# Mutational analysis of a minibinder against a Meloidogyne graminicola galectin

The site on this galectin from Meloidogyne graminicola posed a problem of mixed chemistry. Its strands and loops set aromatic rings beside charged side chains, so a binder had to cover nonpolar surface without stranding polar groups away from water. Every structure here was modelled, and every verdict on binding came from a computed assessment of the interface, not from measurement.

Target sequence: MKMIAIILLINWLSISIEAKYCNNPIVILNKTIPQIIDFVKIKYGKGLDNDKRIIIVGIPTNETNSFAVNLAEEGELFKTADVPFHFNPRFGYEQVVVRNSWTKSSGWGIEERYGGFPFAIDQPFILELFPISRRFPGLSIYINNKYFSSFRRYSFYEITQLEINGAIELSSITLCNGPRQPYEKK

Starting minibinder, 64 residues: MKRNDIIAIPYMKLEELPEYLKKVASEFLDEGDGYSVYRLKNGDTLLAERNEDTVMLWLRKKKR

Computed backbone of the complex, before any changes:
């Protein structure tokens, strides 16, 4: 068993533990890229409130040097639908995880590029997105069970779509909805 | 799309946070995974978000 295989096995165990904390999961079996998931159509519901969590497991591929995860409001992304959250790991000359928003009225905002680069080509990752406190609303971002950053520019109460595109092999998408039950050691 | 009433303040090193808080904070309000929340002496609310050895600061002005 090589070091790489041991690392992959540990990631699979972490994924299993994450699933145990996921209330009322909707598991998306479609692995095609690009993919758009309509939260209303699949009965996940409009908006990301404190009871929701999005879990994406995938493997970055070396095809186009980036992939993206977008949370959008109703309409056509990057045309008639505002995109409060754009998450774009870039593997090119400069390795950076870009976060931004796109609005109909103003286009792209200022990129947030801080936080490091916890991705590698051909290495599985777990991306977890969930809403944060009502006092400081936003989206908390965890990568491989480690806090990466938050994104607080816009509210997420009108989100109806999740899009995934780019150089990524999708392993799973899980949408959780319900009060969090911490994993009990007892 | 509704813009949040939250202002980002340039990051600082985590080791600088205690001295900054002594200067501006009046009370500890809350904490969660990777963050803590404080009331400021001027009535504003501050969120400090940790990322390794840095902290991102978010300010919400008190309601008028």
């Amino acid at each position: 068993m090589k070091m790489i295989a041991i690392i992959l096995l540990i990631n699979w165990l972490s994924i299993s533990i994450e699933a145990k904390y996921c209330n009322n999961p909707i598991v998306i079996l479609n692995k095609t890229i690009p993919q758009i998931i309509d939260f209303v159509k699949i009965k996940y519901g409009k908006g990301l409130d404190n009871d929701k969590r999005i879990i994406i497991v995938g493997i970055p591929t070396n095809e186009t040097n980036s992939f993206a995860v977008n949370l959008a409001e109703e309409g056509e992304l990057f045309k008639t639908a505002d995109v409060p959250f754009h998450f774009n790991p870039r593997f090119g000359y400069e390795q950076v995880v870009v976060r931004n928003s796109w609005t109909k009225s103003s286009g792209w905002g200022i990129e947030e590029r801080y936080g490091g680069f916890p991705f590698a080509i051909d290495q599985p990752f777990i991306l977890e997105l969930f809403p944060i406190s009502r006092r400081f609303p936003g989206l908390s971002i965890y990568i491989n069970n480690k806090y990466f950053s938050s994104f607080r520019r816009y509210s997420f109460y009108e989100i109806t779509q999740l899009e995934i595109n780019g150089a990524i092999e999708l392993s799973s998408i899980t949408l959780c909805n319900g009060p969090r039950q911490p994993y009990e050691k007892k | 799309m509704k813009r949040n009433d939250i202002i980002a303040i340039p990051y600082m090193k985590l080791e600088e946070l205690p001295e900054y808080l002594k200067k501006v904070a009046s009370e500890f309000l809350d904490e969660g995974d990777g963050y803590s929340v404080y009331r400021l002496k001027n009535g504003d609310t501050l969120l400090a978000e940790r990322n390794e050895d840095t902290v991102m600061l978010w300010l919400r002005k008190k309601k008028r």

Each variant was made from the best binder up to that point, called the parent sequence, and was compared with it.

## Met1Leu

Met1Leu was predicted to outperform the starting sequence and was carried forward. With methionine at this terminal loop position, the binder could not be placed reliably. Leucine rested against target Glu73, Asp82, Pro84, Thr103 and Tyr154, and its backbone hydrogen-bonded to Glu73. The branched, less flexible side chain probably helped anchor the terminus.

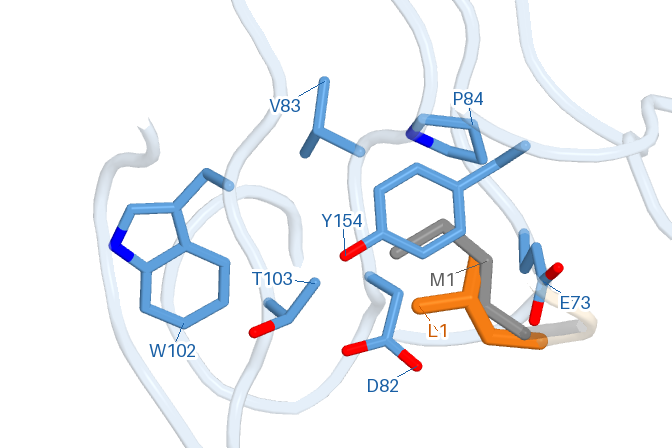
Met1Leu is shown with the old side chain gray, the new one orange, and target residues, including Glu73, Pro84 and Tyr154, blue. Only one of the repeated predictions is pictured each time, with dashes for its possible hydrogen bonds; the text counts only contacts that most of the models share.

## Val37Ile

With Val37Ile, predicted affinity was essentially neither gained nor lost, and the parent sequence was retained. In the binder's third strand, both side chains only grazed target Arg135 and Phe136, so the extra carbon apparently found little to cover.

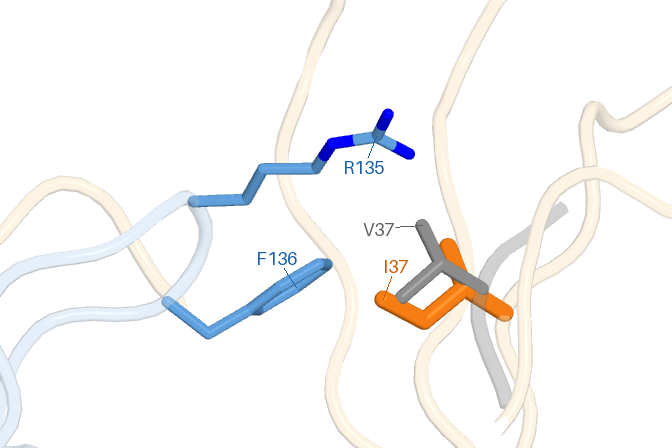
Val37Ile is shown with target Arg135 and Phe136.

## Leu47Ile and Trp58Gln

Leu47Ile with Trp58Gln was predicted to weaken binding and was discarded. Binder Leu47 and Trp58, on the fourth and fifth strands, had both lain against target Phe136, with the tryptophan also covering target Ser150 and Arg152. The variant had no dependable binding mode. Lost nonpolar packing was a likely cause, although this comparison could not separate the mutations.

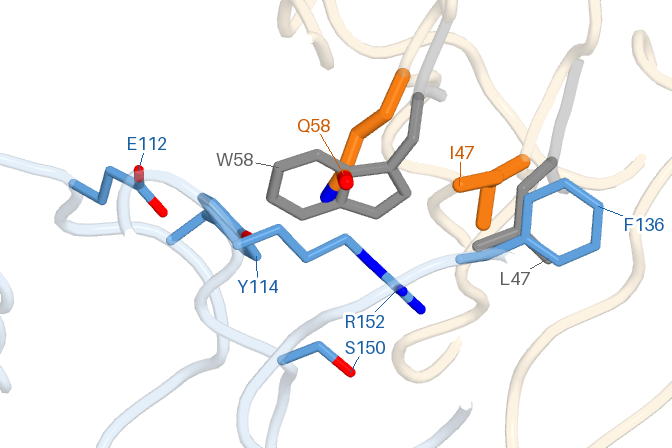
Leu47Ile and Trp58Gln are shown with target residues including Phe136, Ser150 and Arg152.

## Arg3Trp and Glu49Leu

The pair Arg3Trp and Glu49Leu fell far below the parent sequence in the predictions and was rejected. Binder Arg3 had leaned on target Tyr154, while Glu49, in the binder's fourth strand, had hydrogen-bonded to target Tyr147 and Ser150 and formed a salt bridge with target Arg152. Leucine can make none of those polar bonds, which may explain why placement became uncertain, though the bulky tryptophan may have contributed.

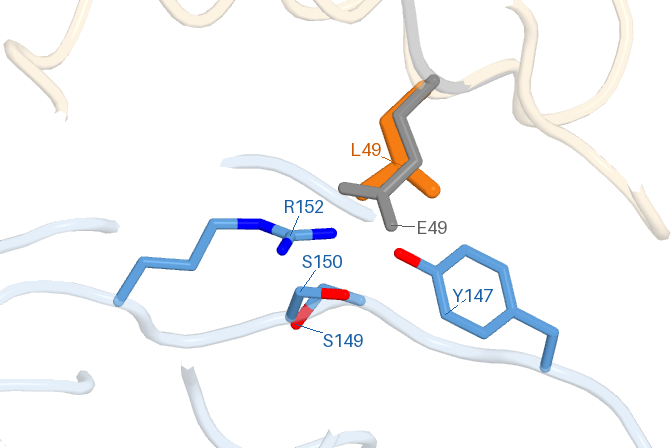
Glu49Leu is overlaid on the earlier design's pose, with target Tyr147, Ser149, Ser150 and Arg152.

## Asn51Tyr and Arg60Trp

As a result of Asn51Tyr and Arg60Trp, much predicted affinity was lost, and neither was kept. Binder Asn51 and Arg60 had hydrogen-bonded to the target backbone at Phe148 and Arg135, respectively. No convincing complex emerged for the variant, perhaps because one or both rings could not reproduce that bonding geometry.

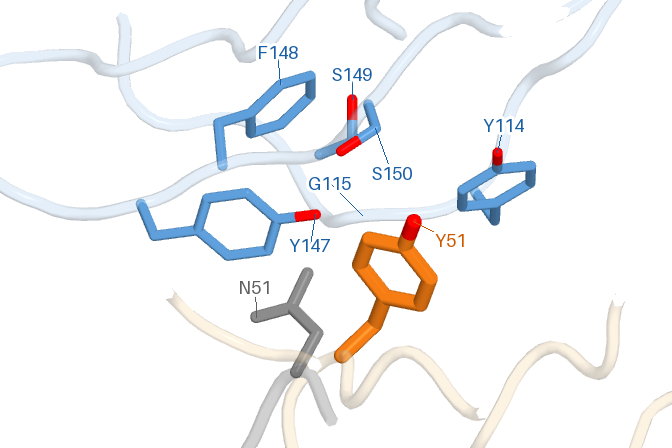
Asn51Tyr is shown with target residues including Gly115, Tyr147 and Phe148.

## Leu47Tyr

Leu47Tyr was predicted to leave binding about unchanged, so leucine stayed. Tyrosine preserved the contact with target Phe136, reached target Arg135 and hydrogen-bonded to its backbone. The binder shifted, however: its Tyr35 and Glu49 met target Phe136 as its Thr45 and Arg60 left that ring. Gains and losses seemed to cancel.

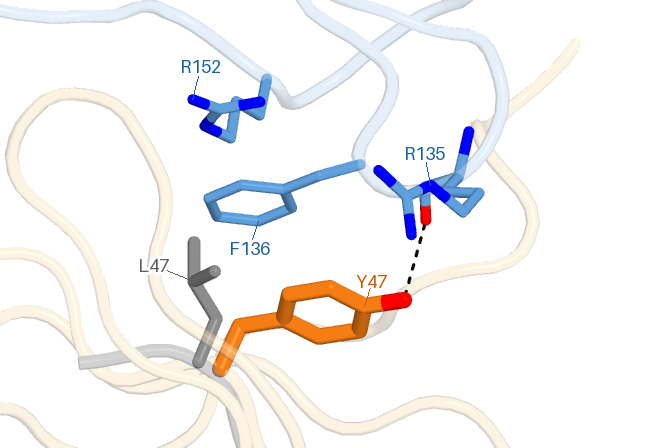
Leu47Tyr is shown with target Arg135, Phe136 and Arg152.

## Leu1Tyr

Leu1Tyr was computed to underperform the parent sequence by a wide margin and was dropped. Leucine had fitted against the patch around target Pro84, Thr103 and Tyr154, whereas tyrosine, like methionine, left the binder's position unresolved. The patch appeared to prefer a compact aliphatic shape.

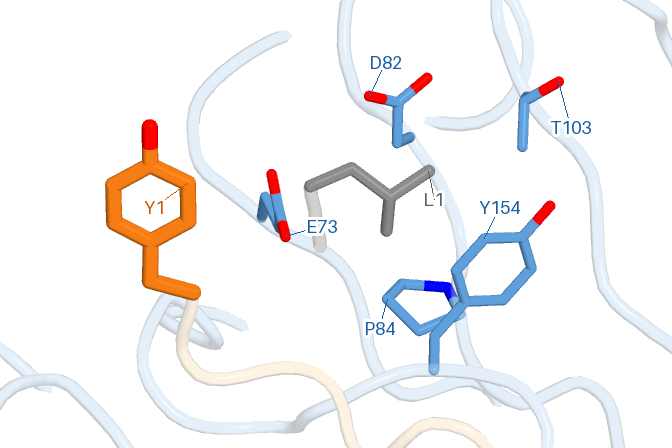
Leu1Tyr is overlaid on the earlier design's pose, with target residues including Pro84, Thr103 and Tyr154.

## Asn4Leu and Thr45Ser

Predicted affinity was gained through Asn4Leu and Thr45Ser, and both entered the parent sequence. In the binder's terminal loop, leucine gave up asparagine's hydrogen bonds to the backbone of target Arg152 and Tyr154. It kept the main-chain pairing with target Arg153 and extended its packing to target Pro137, Arg152 and Ser155. Binder Ser45 touched target Phe136 as threonine had. The broader packing plausibly helped, but neither mutation was tested alone.

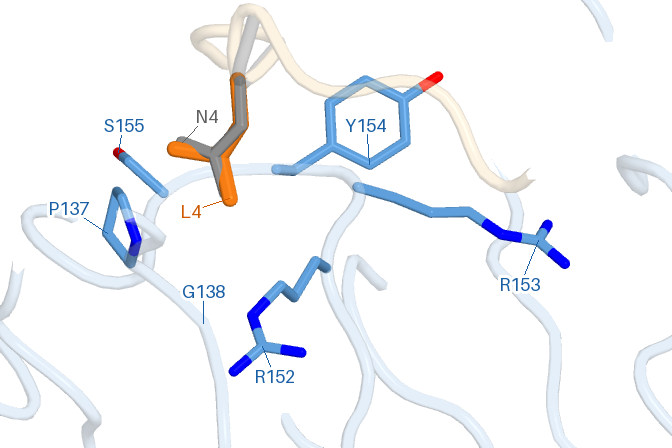
Asn4Leu is shown with target residues including Pro137, Arg153 and Tyr154.

## Ile6Leu

In the computational screen, Ile6Leu left binding much the same and was not adopted. Either isomer in the binder's first strand met target Phe136, Pro137 and Arg152, suggesting that the position of the branch mattered little here.

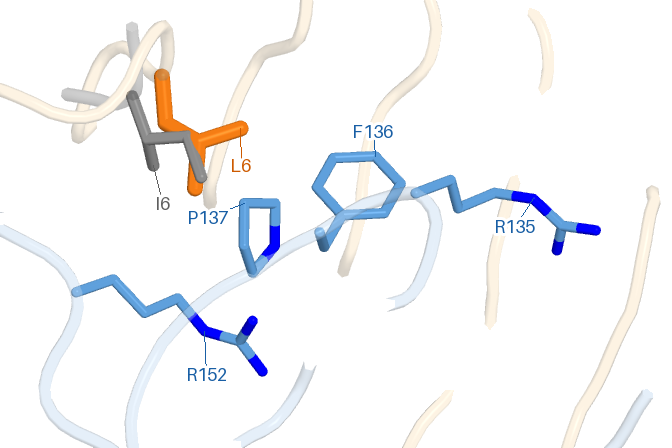
Ile6Leu is shown with target Arg135, Phe136, Pro137 and Arg152.

## Tyr35Ile and Leu46Phe

Tyr35Ile with Leu46Phe trailed far behind the parent sequence in predicted binding and was discarded. Binder Tyr35 had hydrogen-bonded to target Arg134, while binder Leu46 had only brushed target Phe136. The variant could not be positioned with confidence, possibly owing to the missing phenol or to crowding by the new ring.

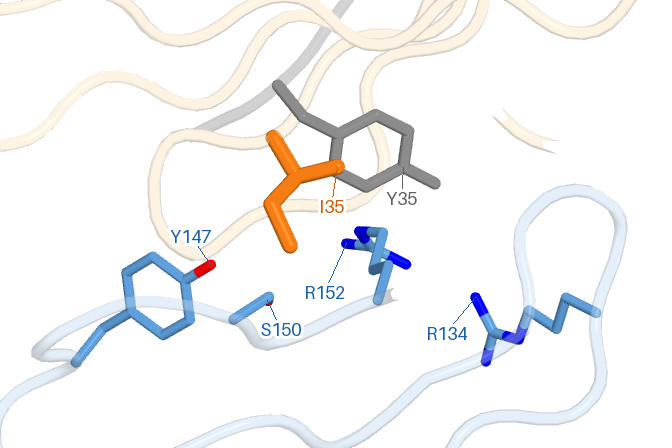
Tyr35Ile is shown with target Arg134, Tyr147, Ser150 and Arg152.

## Leu47Ile

With Leu47Ile alone, predicted affinity dropped sharply, and the parent sequence stood. Leucine had pressed against target Phe136, but isoleucine yielded no reliable complex. Since the larger tyrosine had been tolerated, the likely difficulty was branching next to the backbone. This mutation might also have sufficed for the earlier loss alongside Trp58Gln.

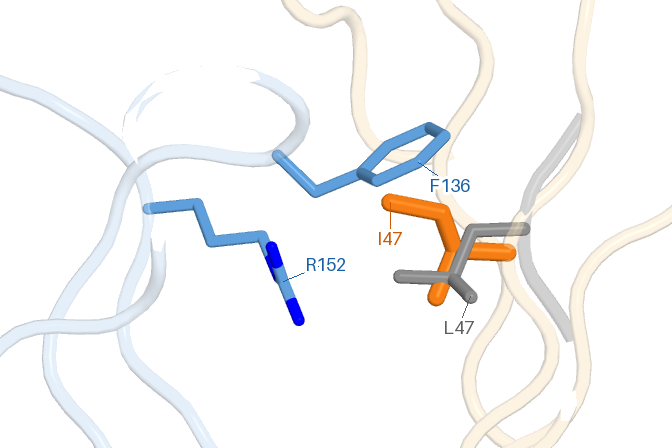
Leu47Ile is shown with target Phe136 and Arg152.

## Leu59Gln

Leu59Gln was predicted to strengthen binding and was carried forward. Leucine, in the binder's fifth strand, had scarcely reached target Phe136, and glutamine made no consistent target contact. Elsewhere, target Arg135 gained a salt bridge with binder Asp30 and no longer sat near the like-charged binder Arg39, while binder Trp58 lost contact with target Phe136. Any benefit appeared indirect.

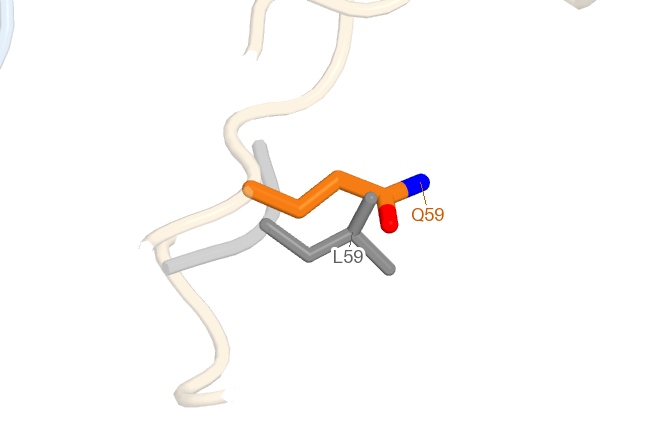
Leu59Gln is shown with no target residue close enough to be drawn.

## Val37Ile and Asn51Arg

Val37Ile with Asn51Arg surpassed the parent sequence in the predictions, and both were kept. Binder Arg51 retained asparagine's hydrogen bond to the backbone of target Phe148, added one to that of target Gly115, and lay against target Tyr147. The binder shifted, with its Ile37 now resting on target Phe136 and its Tyr35 and Leu47 reaching target Ile132. Losses included the hydrogen bond to target Glu73 and the salt bridge to target Arg135. The earlier neutrality of Val37Ile pointed to arginine's longer reach, though the mutations may have cooperated.

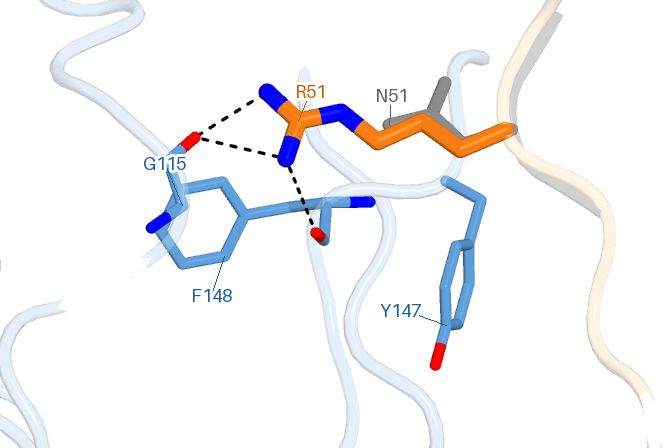
Asn51Arg is shown with the old binder overlaid on the new pose, beside target Gly115, Tyr147 and Phe148.

## Pro10Lys

Pro10Lys caused a large loss of predicted affinity and was rejected. Neither residue made steady contact with the target, although binder Arg51 lost its hydrogen bond to target Phe148. Local contacts did not explain the result; proline may have held this binder loop in a useful shape.

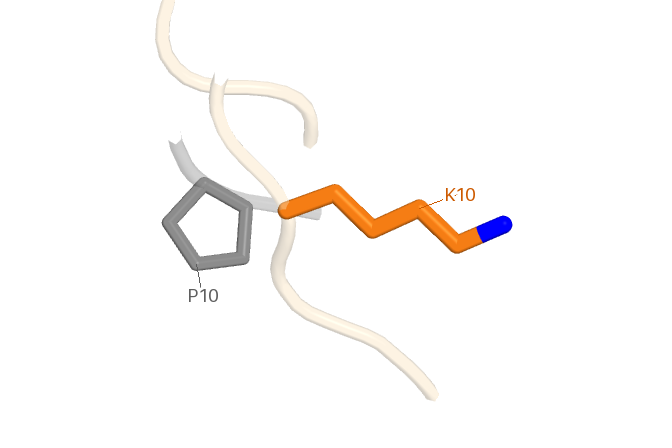
Pro10Lys is shown with no target residue near enough to be drawn.

## Glu49Tyr and Glu52Asp

Glu49Tyr with Glu52Asp was predicted to weaken binding greatly and was not kept. Binder Glu49 had hydrogen-bonded to target Ser140, Tyr147 and Ser150 and paired with target Arg152, while binder Glu52 had formed a salt bridge with target Lys146. The variant lacked a well-defined placement. Removing one carboxylate, shortening the reach of the other, or both probably disrupted this network.

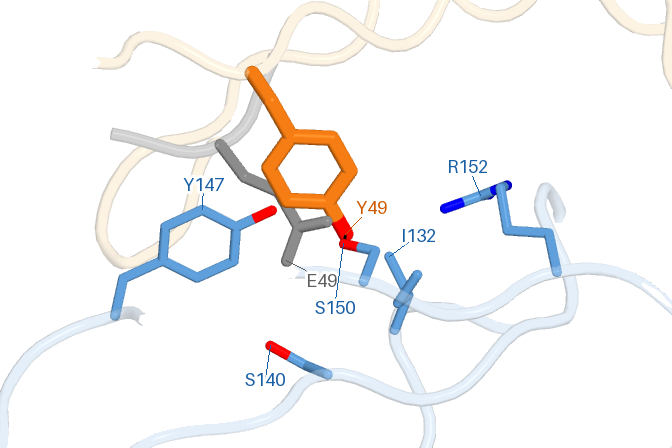
Glu49Tyr is shown with target residues including Ser140, Tyr147, Ser150 and Arg152.

## The resulting design and the preferences of the site

The best design combined Met1Leu, Asn4Leu, Val37Ile, Thr45Ser, Asn51Arg and Leu59Gln. It was predicted to bind far better than the starting sequence, through a confidently modelled interface.

Final sequence: LKRLDIIAIPYMKLEELPEYLKKVASEFLDEGDGYSIYRLKNGDSLLAERREDTVMLWQRKKKR

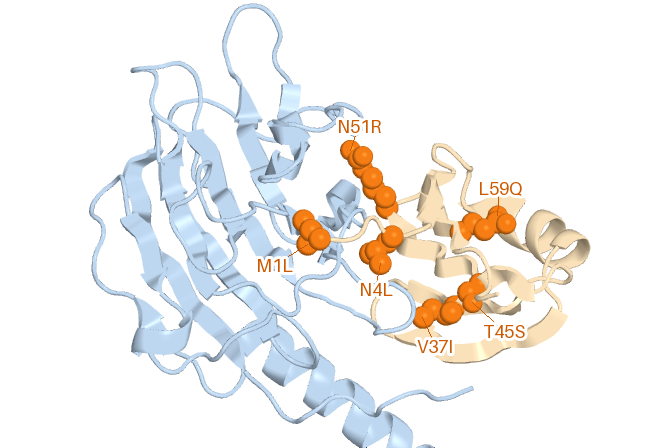
The final complex is shown with the target pale blue, the binder pale orange, and side chains that differ from the start as orange spheres.

The predictions favored leucine at binder position 1, against target Pro84 and Tyr154, and, on less direct evidence, at position 4, against target Pro137. Target Phe136 was ringed by a largely nonpolar cluster that included binder Ile6, Ile37, Leu47 and Trp58. The favored polar partners were binder Glu49 and Glu52, facing target Arg152 and Lys146, and binder Arg51 and Arg60, donating hydrogen bonds to the target backbone, although these positions were altered only in paired mutations.

In the binder, the predictions disfavored tyrosine or methionine at position 1, isoleucine at 47 and lysine in place of Pro10, along with pairs that removed Glu49, Tyr35, Trp58 or Arg60. Overall, they favored closely fitted nonpolar side chains over the target's loops, with charged, hydrogen-bonding groups along its strands.